Fitting a nanobody to an ArsR family transcriptional regulator

How does a binder hold a surface that mixes flexible, positively charged arginines with polar groups and small hydrophobic patches? Every group it buries gives up water and needs something suitable in return. That is the problem posed by this site on an ArsR family transcriptional regulator from Pseudomonadota.

Here is the target: MSAASVYKALGDPIRLEIVRRLASCNSSTLGELSQDLGVSRQGARKQIQVLVSAQLVHLTQCGRITEARLDHATLQQAQQHLDQLGKLWDQRLQALKDFAESHDNDT

And here is the starting nanobody: QVQLQESGGGLVAAGGSLRLSCAASGNIEIFFIMGWYRQAPGKERELVASIKGNGGTNYADSVKGRFTISRDNAKNTVYLAMASLKPEDTAVYYCAARRYVFDDDDDDAAKPKTYWGQGTQVTVSS

Computed backbone of the complex, before any changes:
């Protein structure tokens, strides 16, 4: 799984809103997810399909009805990638602070 | 109106290599899985390799270590690199892709659908 593919899939306001809704519940029907997104019915379906392909959303058939849910593992892996970048930055900031304080003491 | 077009098949000596390509008419990000199947004369069509939208791959046991599936989203193309080819690999190779198709009249209904290419012949001579 590529973190870049996850970030690309999340790089749309409509897709972010869909993910936000699914983060707030265990599952949702396709009809419920598509309501009040400010786009056409087909526009909403296209965005859901992109999230499914990126493995951010899973669809499950329950009889005639299809339900959607968030894939927490995929999202968590993307979060972990961002956390690692933040840790590397913090280490660089601490090294810079230590260097600056050494030079201030020398003067 | 999804179209898949295979290329790269042909005749190759045993031990040789080929690279198959499958170009999609549209954005392959809509497919949750793409892959390659093959069908030898008198045999059933069988899965060779598949790749998910997140890059996860699966291979038939008979091709593990010899074949590699990959995708290029910028070119809307999926590839099958075939190495150490054997006469047993002789078949028509088909590209396949799956997406959800949403019901026109029922906002809560969607079903997976498989789209197929026309196939490309791979012949491995002994």
């Amino acid at each position: 799984m590529s973190a870049a593919s996850v970030y690309k899939a999340l790089g749309d306001p409509i897709r972010l809103e869909i993910v936000r809704r699914l983060a707030s519940c265990n599952s949702s029907t396709l009809g419920e997810l598509s309501q009040d997104l400010g786009v056409s019915r087909q526009g909403a379906r296209k965005q859901i399909q992109v999230l499914v392909s990126a493995q951010l959303v899973h669809l499950t058939q329950c009889g005639r009805i299809t339900e959607a849910r968030l894939d927490h593992a995929t999202l968590q892996q993307a979060q972990q990638h961002l956390d690692q970048l933040g840790k590397l930055w913090d280490q660089r900031l601490q090294a810079l602070k230590d260097f600056a304080e050494s030079h201030d003491n020398d003067t | 109106q999804v179209q898949l077009q295979e290329s790269g098949g042909g005749l190759v000596a045993a031990g040789g290599s080929l690279r198959l390509s499958c170009a999609a008419s549209g954005n392959i990000e809509i497919f949750f899985i793409m892959g390659w199947y093959r069908q030898a004369p008198g045999k059933e069509r069988e899965l060779v390799a598949s790749i998910k939208g997140n890059g996860g791959t699966n291979y038939a046991d008979s091709v593990k270590g010899r074949f590699t599936i990959s995708r290029d989203n910028a070119k809307n193309t999926v590839y099958l690199a075939m190495a150490s080819l054997k006469p047993e690999d002789t078949a028509v190779y088909y590209c396949a892709a799956r997406r959800y198709v949403f019901d026109d009249d029922d906002d809560d209904a969607a079903k997976p659908k498989t789209y197929w290419g026309q196939g490309t012949q791979v012949t491995v001579s002994s």

Every structure and outcome here is a computational prediction, untested by experiment. Numbering runs sequentially along each chain, with no antibody scheme. Swaps are always in the binder, and each variant is compared with the parent, the best design so far, which stays unless I say otherwise.

We begin with p.Tyr100Leu and p.Asp107Asn, in whose presence predicted binding is greatly diminished. In the parent's CDR3, Tyr100 rests on target Val52 and Leu59, while Asp107 forms salt bridges with target Arg41 and Arg45. The variant gives up an aromatic ring and a charge together and has no reliable pose, so we cannot separate their effects.

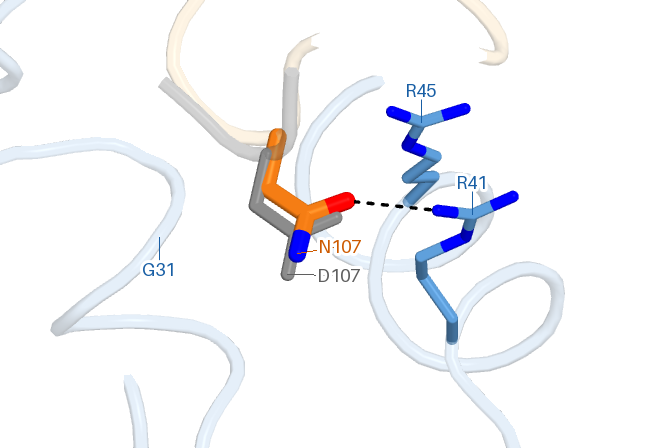
The p.Asp107Asn swap beside target Gly31, Arg41 and Arg45, with the old side chain gray, the new one orange and target residues blue. The close-ups each come from a single predicted structure, whose polar contacts are dashed; a bond that most other predictions lack is treated as absent in the text.

The predicted outcome of p.Glu29Gly with p.Asp105Glu is a large loss. Glu29, in CDR1, pairs with target Lys8, whereas Asp105 only grazes target Arg41. Glycine removes that salt bridge and loosens the backbone, but either swap could explain why no convincing pose emerges.

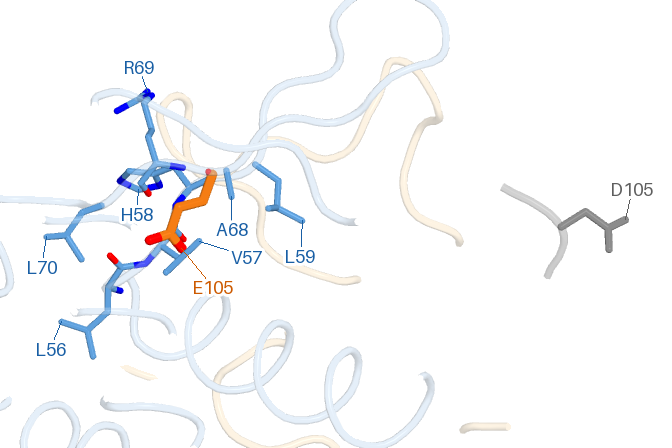
The p.Asp105Glu swap laid onto the parent's pose, with target Leu56 to Leu59 and Ala68 to Leu70.

Once p.Tyr100Thr and p.Asp104Leu are made, the binder is expected to hold far more loosely. Its placement becomes uncertain. Threonine may be too short to cover tyrosine's hydrophobic patch, and leucine removes a charge where the binder's backbone hydrogen-bonds to target Arg41. Neither explanation is tested alone.

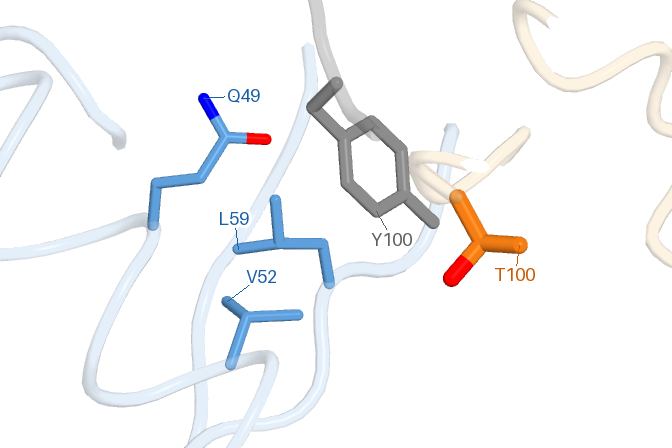
The p.Tyr100Thr swap laid onto the parent's pose, with target Gln49, Val52 and Leu59.

With p.Phe32Val, predicted binding appears essentially unaffected. The smaller CDR1 side chain still meets target Val52, and the binder's Ile30 gains packing against target Lys46 and Val50. The ring seems dispensable, but the parent keeps it for now.

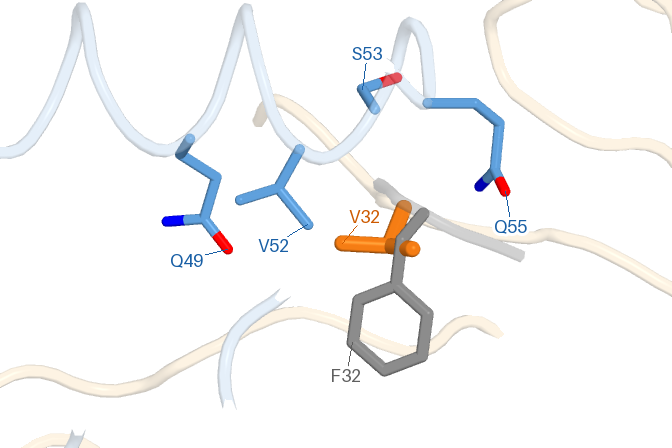
The p.Phe32Val swap with target Gln49, Val52, Ser53 and Gln55.

For p.Phe31Trp with p.Phe102Tyr, the computed outcome is a large loss, with no dependable pose. The parent's Phe31 hydrogen-bonds through its backbone to target Ser53, and Phe102 lies against target Leu30, Arg45 and Gln49. A bigger ring might crowd the former site, or a hydroxyl might be poorly accommodated at the latter.

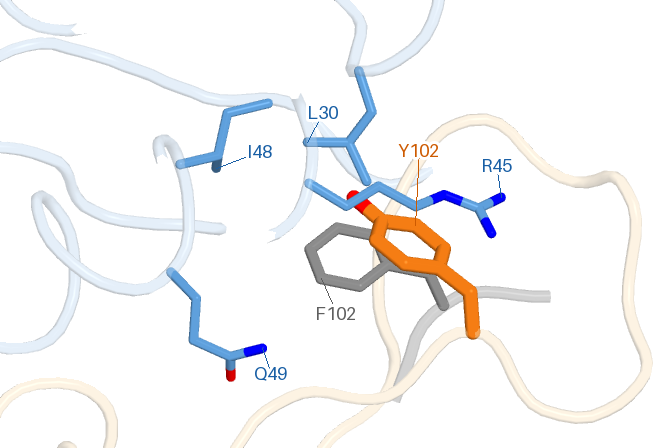
The p.Phe102Tyr swap laid onto the parent's pose, with target Leu30, Arg45, Ile48 and Gln49.

Given p.Asp107Glu, the binder is predicted to bind much as before, and the parent stays. Glutamate merely packs against target Gly31, losing aspartate's backbone hydrogen bond there and its salt bridges to target Arg41 and Arg45. Those bonds therefore seem less essential than they look, though the retained charge may still help.

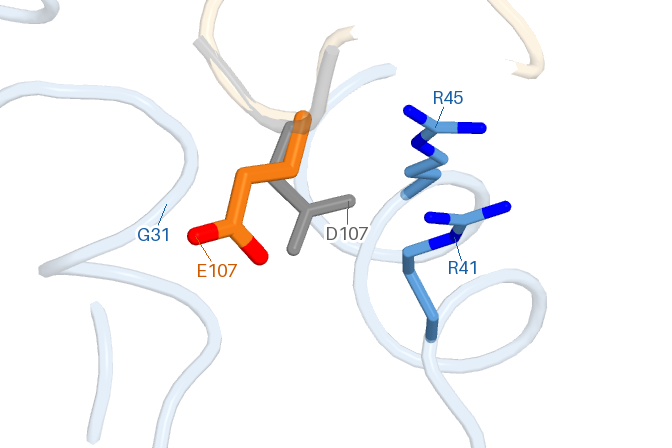
The p.Asp107Glu swap with target Gly31, Arg41 and Arg45.

In the presence of p.Pro112Trp, modelled binding is sharply diminished, and the pose is unresolved. Pro112 only brushes target Gln61, so its contacts explain little. Perhaps proline shapes CDR3, or tryptophan is too bulky.

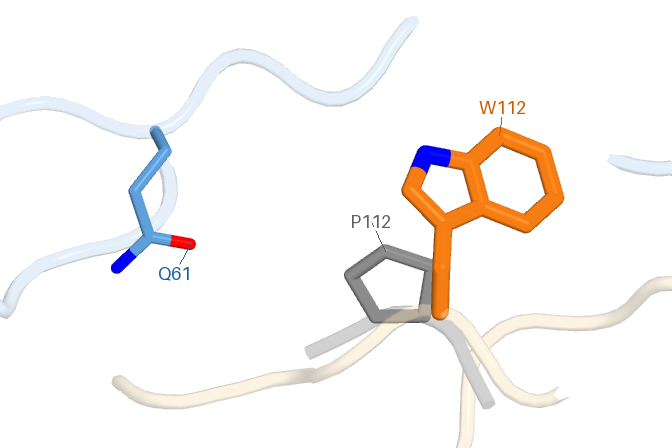
The p.Pro112Trp swap beside target Gln61.

The predicted result of p.Glu29Asp with p.Asp106Asn is a heavy loss. One swap shortens the acid reaching target Lys8, and the other neutralizes the partner of target Arg64. Both put salt bridges at risk, but without a trustworthy pose or separate variants we cannot assign the cause.

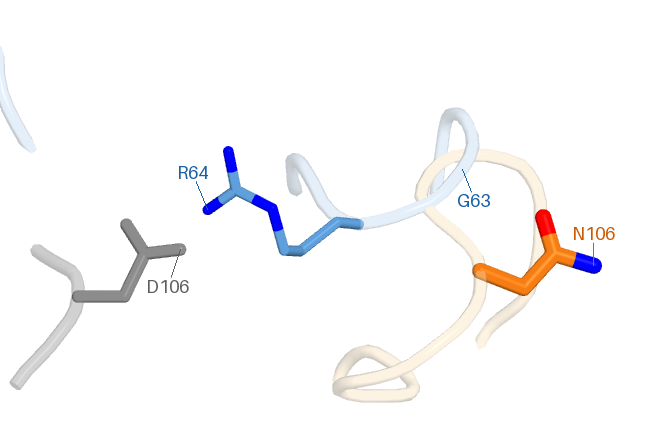
The p.Asp106Asn swap laid onto the parent's pose, with target Gly63 and Arg64.

Once p.Ala109Pro is introduced, the expected grip is far looser, with no settled placement. Ala109 makes only glancing contact with target Leu30, Arg64 and Thr66, but both its neighbours hydrogen-bond to target Thr66 through their backbones. Proline's rigid ring may bend that stretch out of alignment.

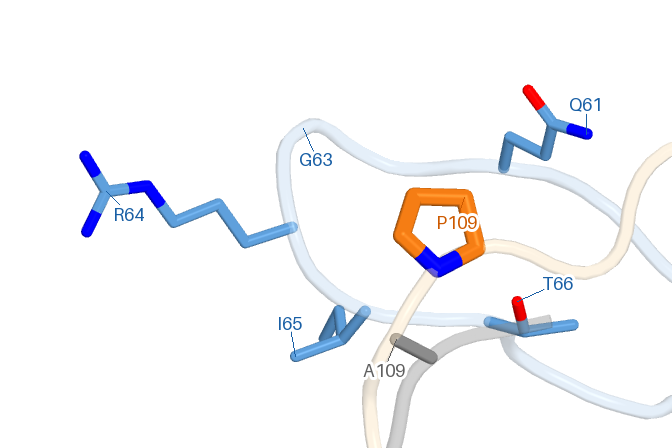
The p.Ala109Pro swap with target Gln61 and Gly63 to Thr66.

With p.Asp108Val, predicted binding is diminished. Asp108 hydrogen-bonds to target Thr29 and the Gly31 backbone, packs on target Ile65 and pairs backbone to backbone with target Thr66. Valine's side chain cannot accept hydrogen bonds, which plausibly explains why the variant finds no clear pose.

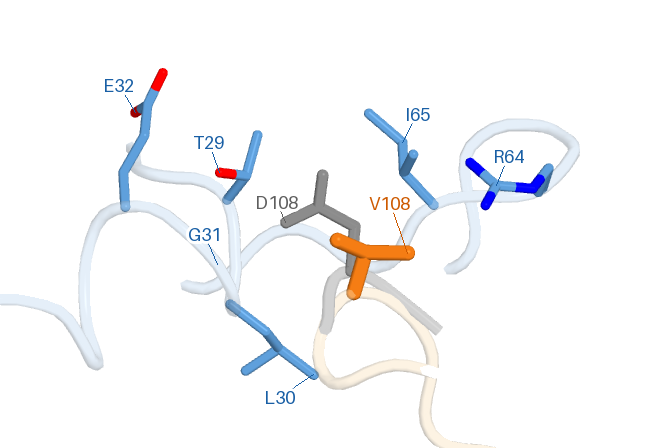
The p.Asp108Val swap with target Thr29 to Glu32, Arg64 and Ile65.

The computed outcome of p.Tyr100Trp is an improvement, and this variant becomes the parent. The backbone hydrogen bond to target Gln49 survives, while packing shifts from target Val52 and Leu59 to Leu59 and Gln61. The broader indole presumably covers this strand surface better.

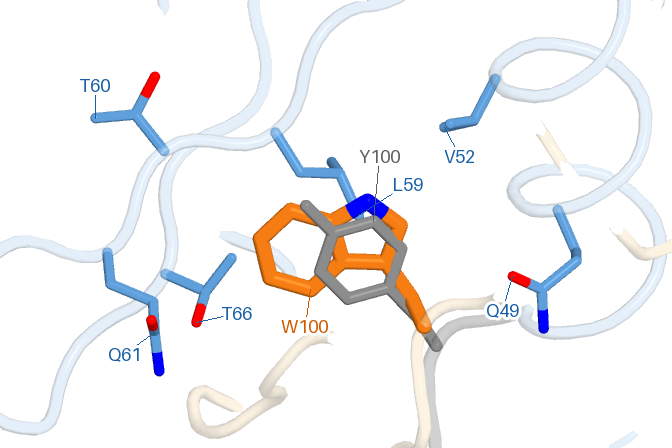
The p.Tyr100Trp swap with target Gln49, Val52, Leu59, Thr60, Gln61 and Thr66.

Once p.Phe32Val is added to the Trp100 parent, the binder is predicted to bind more tightly, and we carry both forward. Valine again touches target Val52, but now the binder's Asn54, in CDR2, gains a backbone hydrogen bond to target Ser5 and packs against target Ala54. This swap was neutral earlier, so its value seems to depend on its surroundings, perhaps by letting CDR2 settle closer.

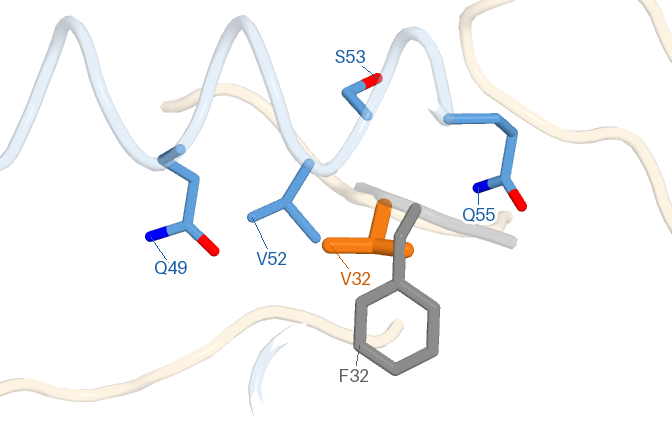
The p.Phe32Val swap in the Trp100 parent, with target Gln49, Val52, Ser53 and Gln55.

In the presence of p.Asp108Pro, predicted binding falls steeply and no credible pose remains. Like valine, proline cannot make the side-chain hydrogen bonds to target Thr29 and Gly31. It also lacks a backbone NH and restricts the chain, which could disturb the pairing with target Thr66.

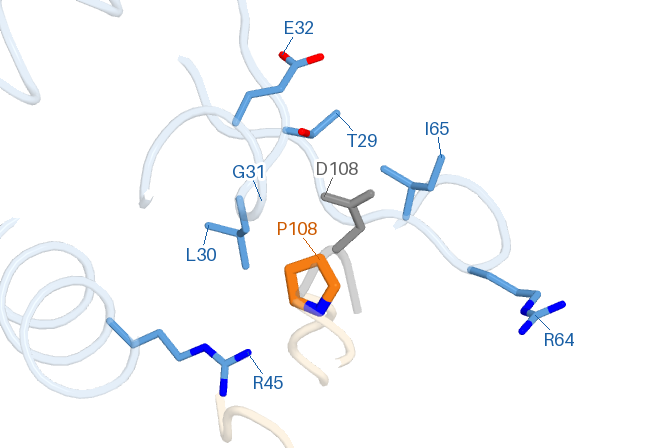
The p.Asp108Pro swap with target Thr29 to Glu32, Arg45, Arg64 and Ile65.

The modelled outcome of p.Lys52Asn with p.Gly55Asp is an improvement, giving a new parent. Asn52 packs on target Gln55, as lysine did. Where glycine had no steady contact, Asp55 touches target Ser2 and hydrogen-bonds to target Ser5. The binder's Asn54 trades its bond to Ser5 for one to the target's Ala54 backbone. Both the new contacts and a more negative CDR2 might help, so the credit belongs to the pair.

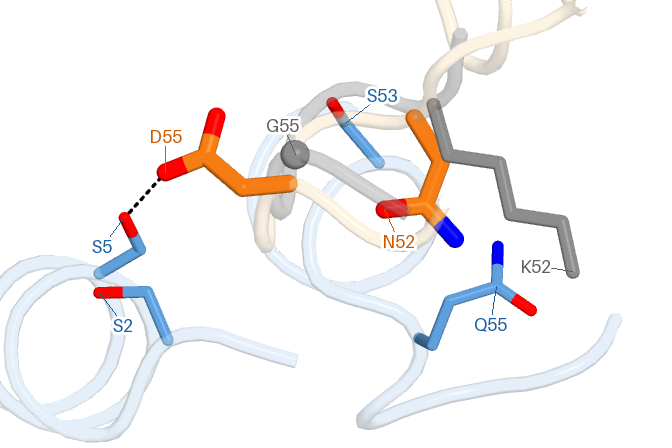
The p.Lys52Asn and p.Gly55Asp swaps with target Ser2, Ser5, Ser53 and Gln55.

Once p.Gly53Ile is made, the binder is expected to bind much more loosely. Its Gly53 pairs backbone to backbone with target Ser53, whereas isoleucine only skims target Ser5, Ser53 and Ala54. In CDR1, Ile30 loses packing on target Lys46 and Gln49, and Phe31 loses its bond to target Ser53. A side chain here seems to wedge the surfaces apart.

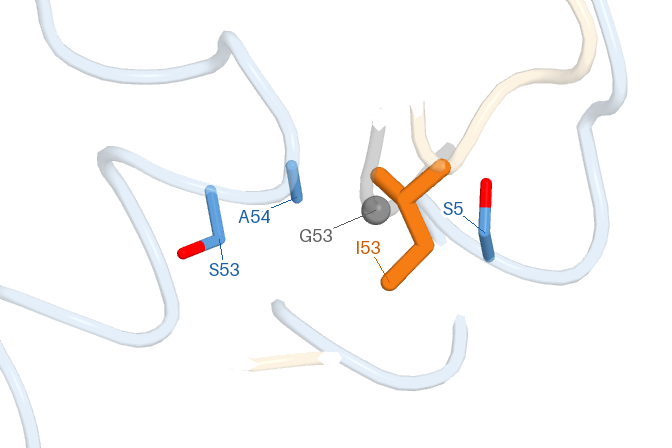
The p.Gly53Ile swap with target Ser5, Ser53 and Ala54.

With p.Gly53Val, predicted binding is also greatly diminished. Valine packs on target Ser53 and Ala54 and bonds through its backbone to target Ser5, but glycine's backbone pairing disappears. So do the binder's Asp55 bond to target Ser5 and its Ile30 packing on target Lys46. New CDR1 contacts, including a Glu29 salt bridge to target Lys8, apparently cannot compensate.

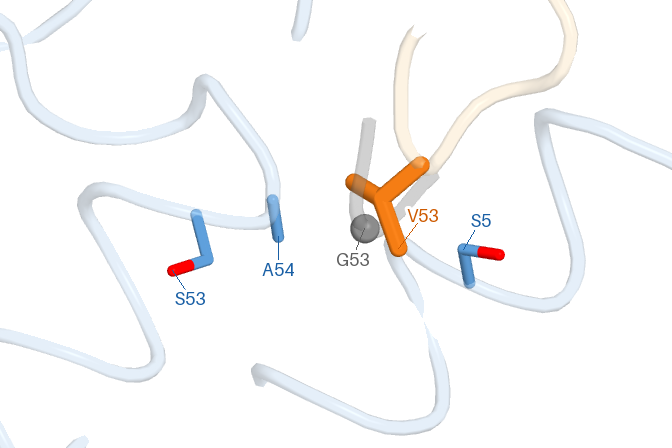
The p.Gly53Val swap with target Ser5, Ser53 and Ala54.

The predicted outcome of the reversion p.Trp100Tyr is a large loss. Tyrosine keeps the backbone bond to target Gln49 but returns to target Val52 and Leu59, leaving Gln61, while the binder's Asp106 gains packing on target Arg64. These modest shifts hardly explain the size of the drop, but the result supports tryptophan in this background too.

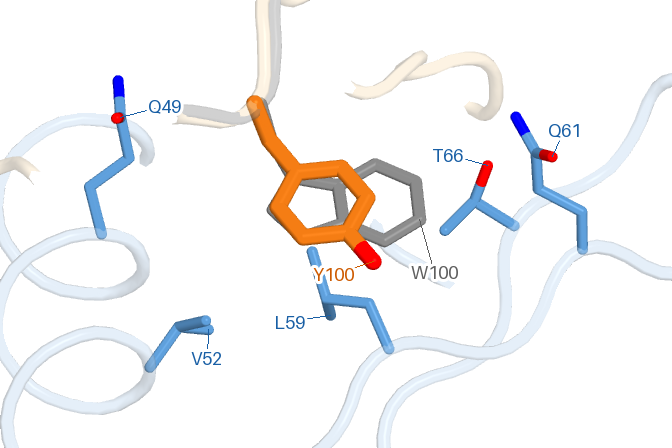
The p.Trp100Tyr swap with target Gln49, Val52, Leu59, Gln61 and Thr66.

The best design therefore carries p.Phe32Val, p.Lys52Asn, p.Gly55Asp and p.Tyr100Trp. It is predicted to bind far better than the starting nanobody, with a confidently modelled interface.

Its sequence is: QVQLQESGGGLVAAGGSLRLSCAASGNIEIFVIMGWYRQAPGKERELVASINGNDGTNYADSVKGRFTISRDNAKNTVYLAMASLKPEDTAVYYCAARRWVFDDDDDDAAKPKTYWGQGTQVTVSS

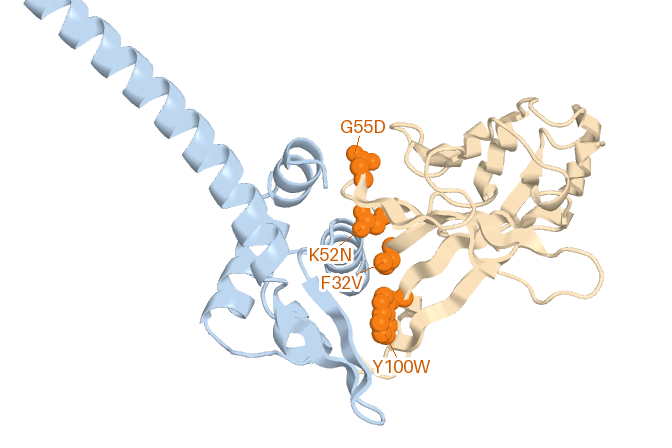
The whole final complex, with the target pale blue, the binder pale orange and side chains that differ from the start as orange spheres.

So what does this target want? In CDR3, the predictions favor tryptophan at 100, over target Leu59 and Gln61, and aspartate at 108, bonding to target Thr29 and Gly31. The best design also keeps Phe102 against target Leu30 and Arg45, and acids at 106 and 107 facing the target's arginines. The individual worth of these is less certain, and glutamate at 107 was tolerated in the starting design.

In CDR1 and CDR2, the predictions favor a small hydrophobic valine at 32 when Trp100 is present, glycine at 53 for close backbone contact with target Ser53, and Asn52 together with Asp55, with the binder's Asn54 and Asp55 meeting the target's amino terminus. They argue against branched side chains at binder position 53, valine at 108, proline at 108 or 109, and tryptophan in place of Pro112. Even a position that scarcely touches this target may leave little freedom to change.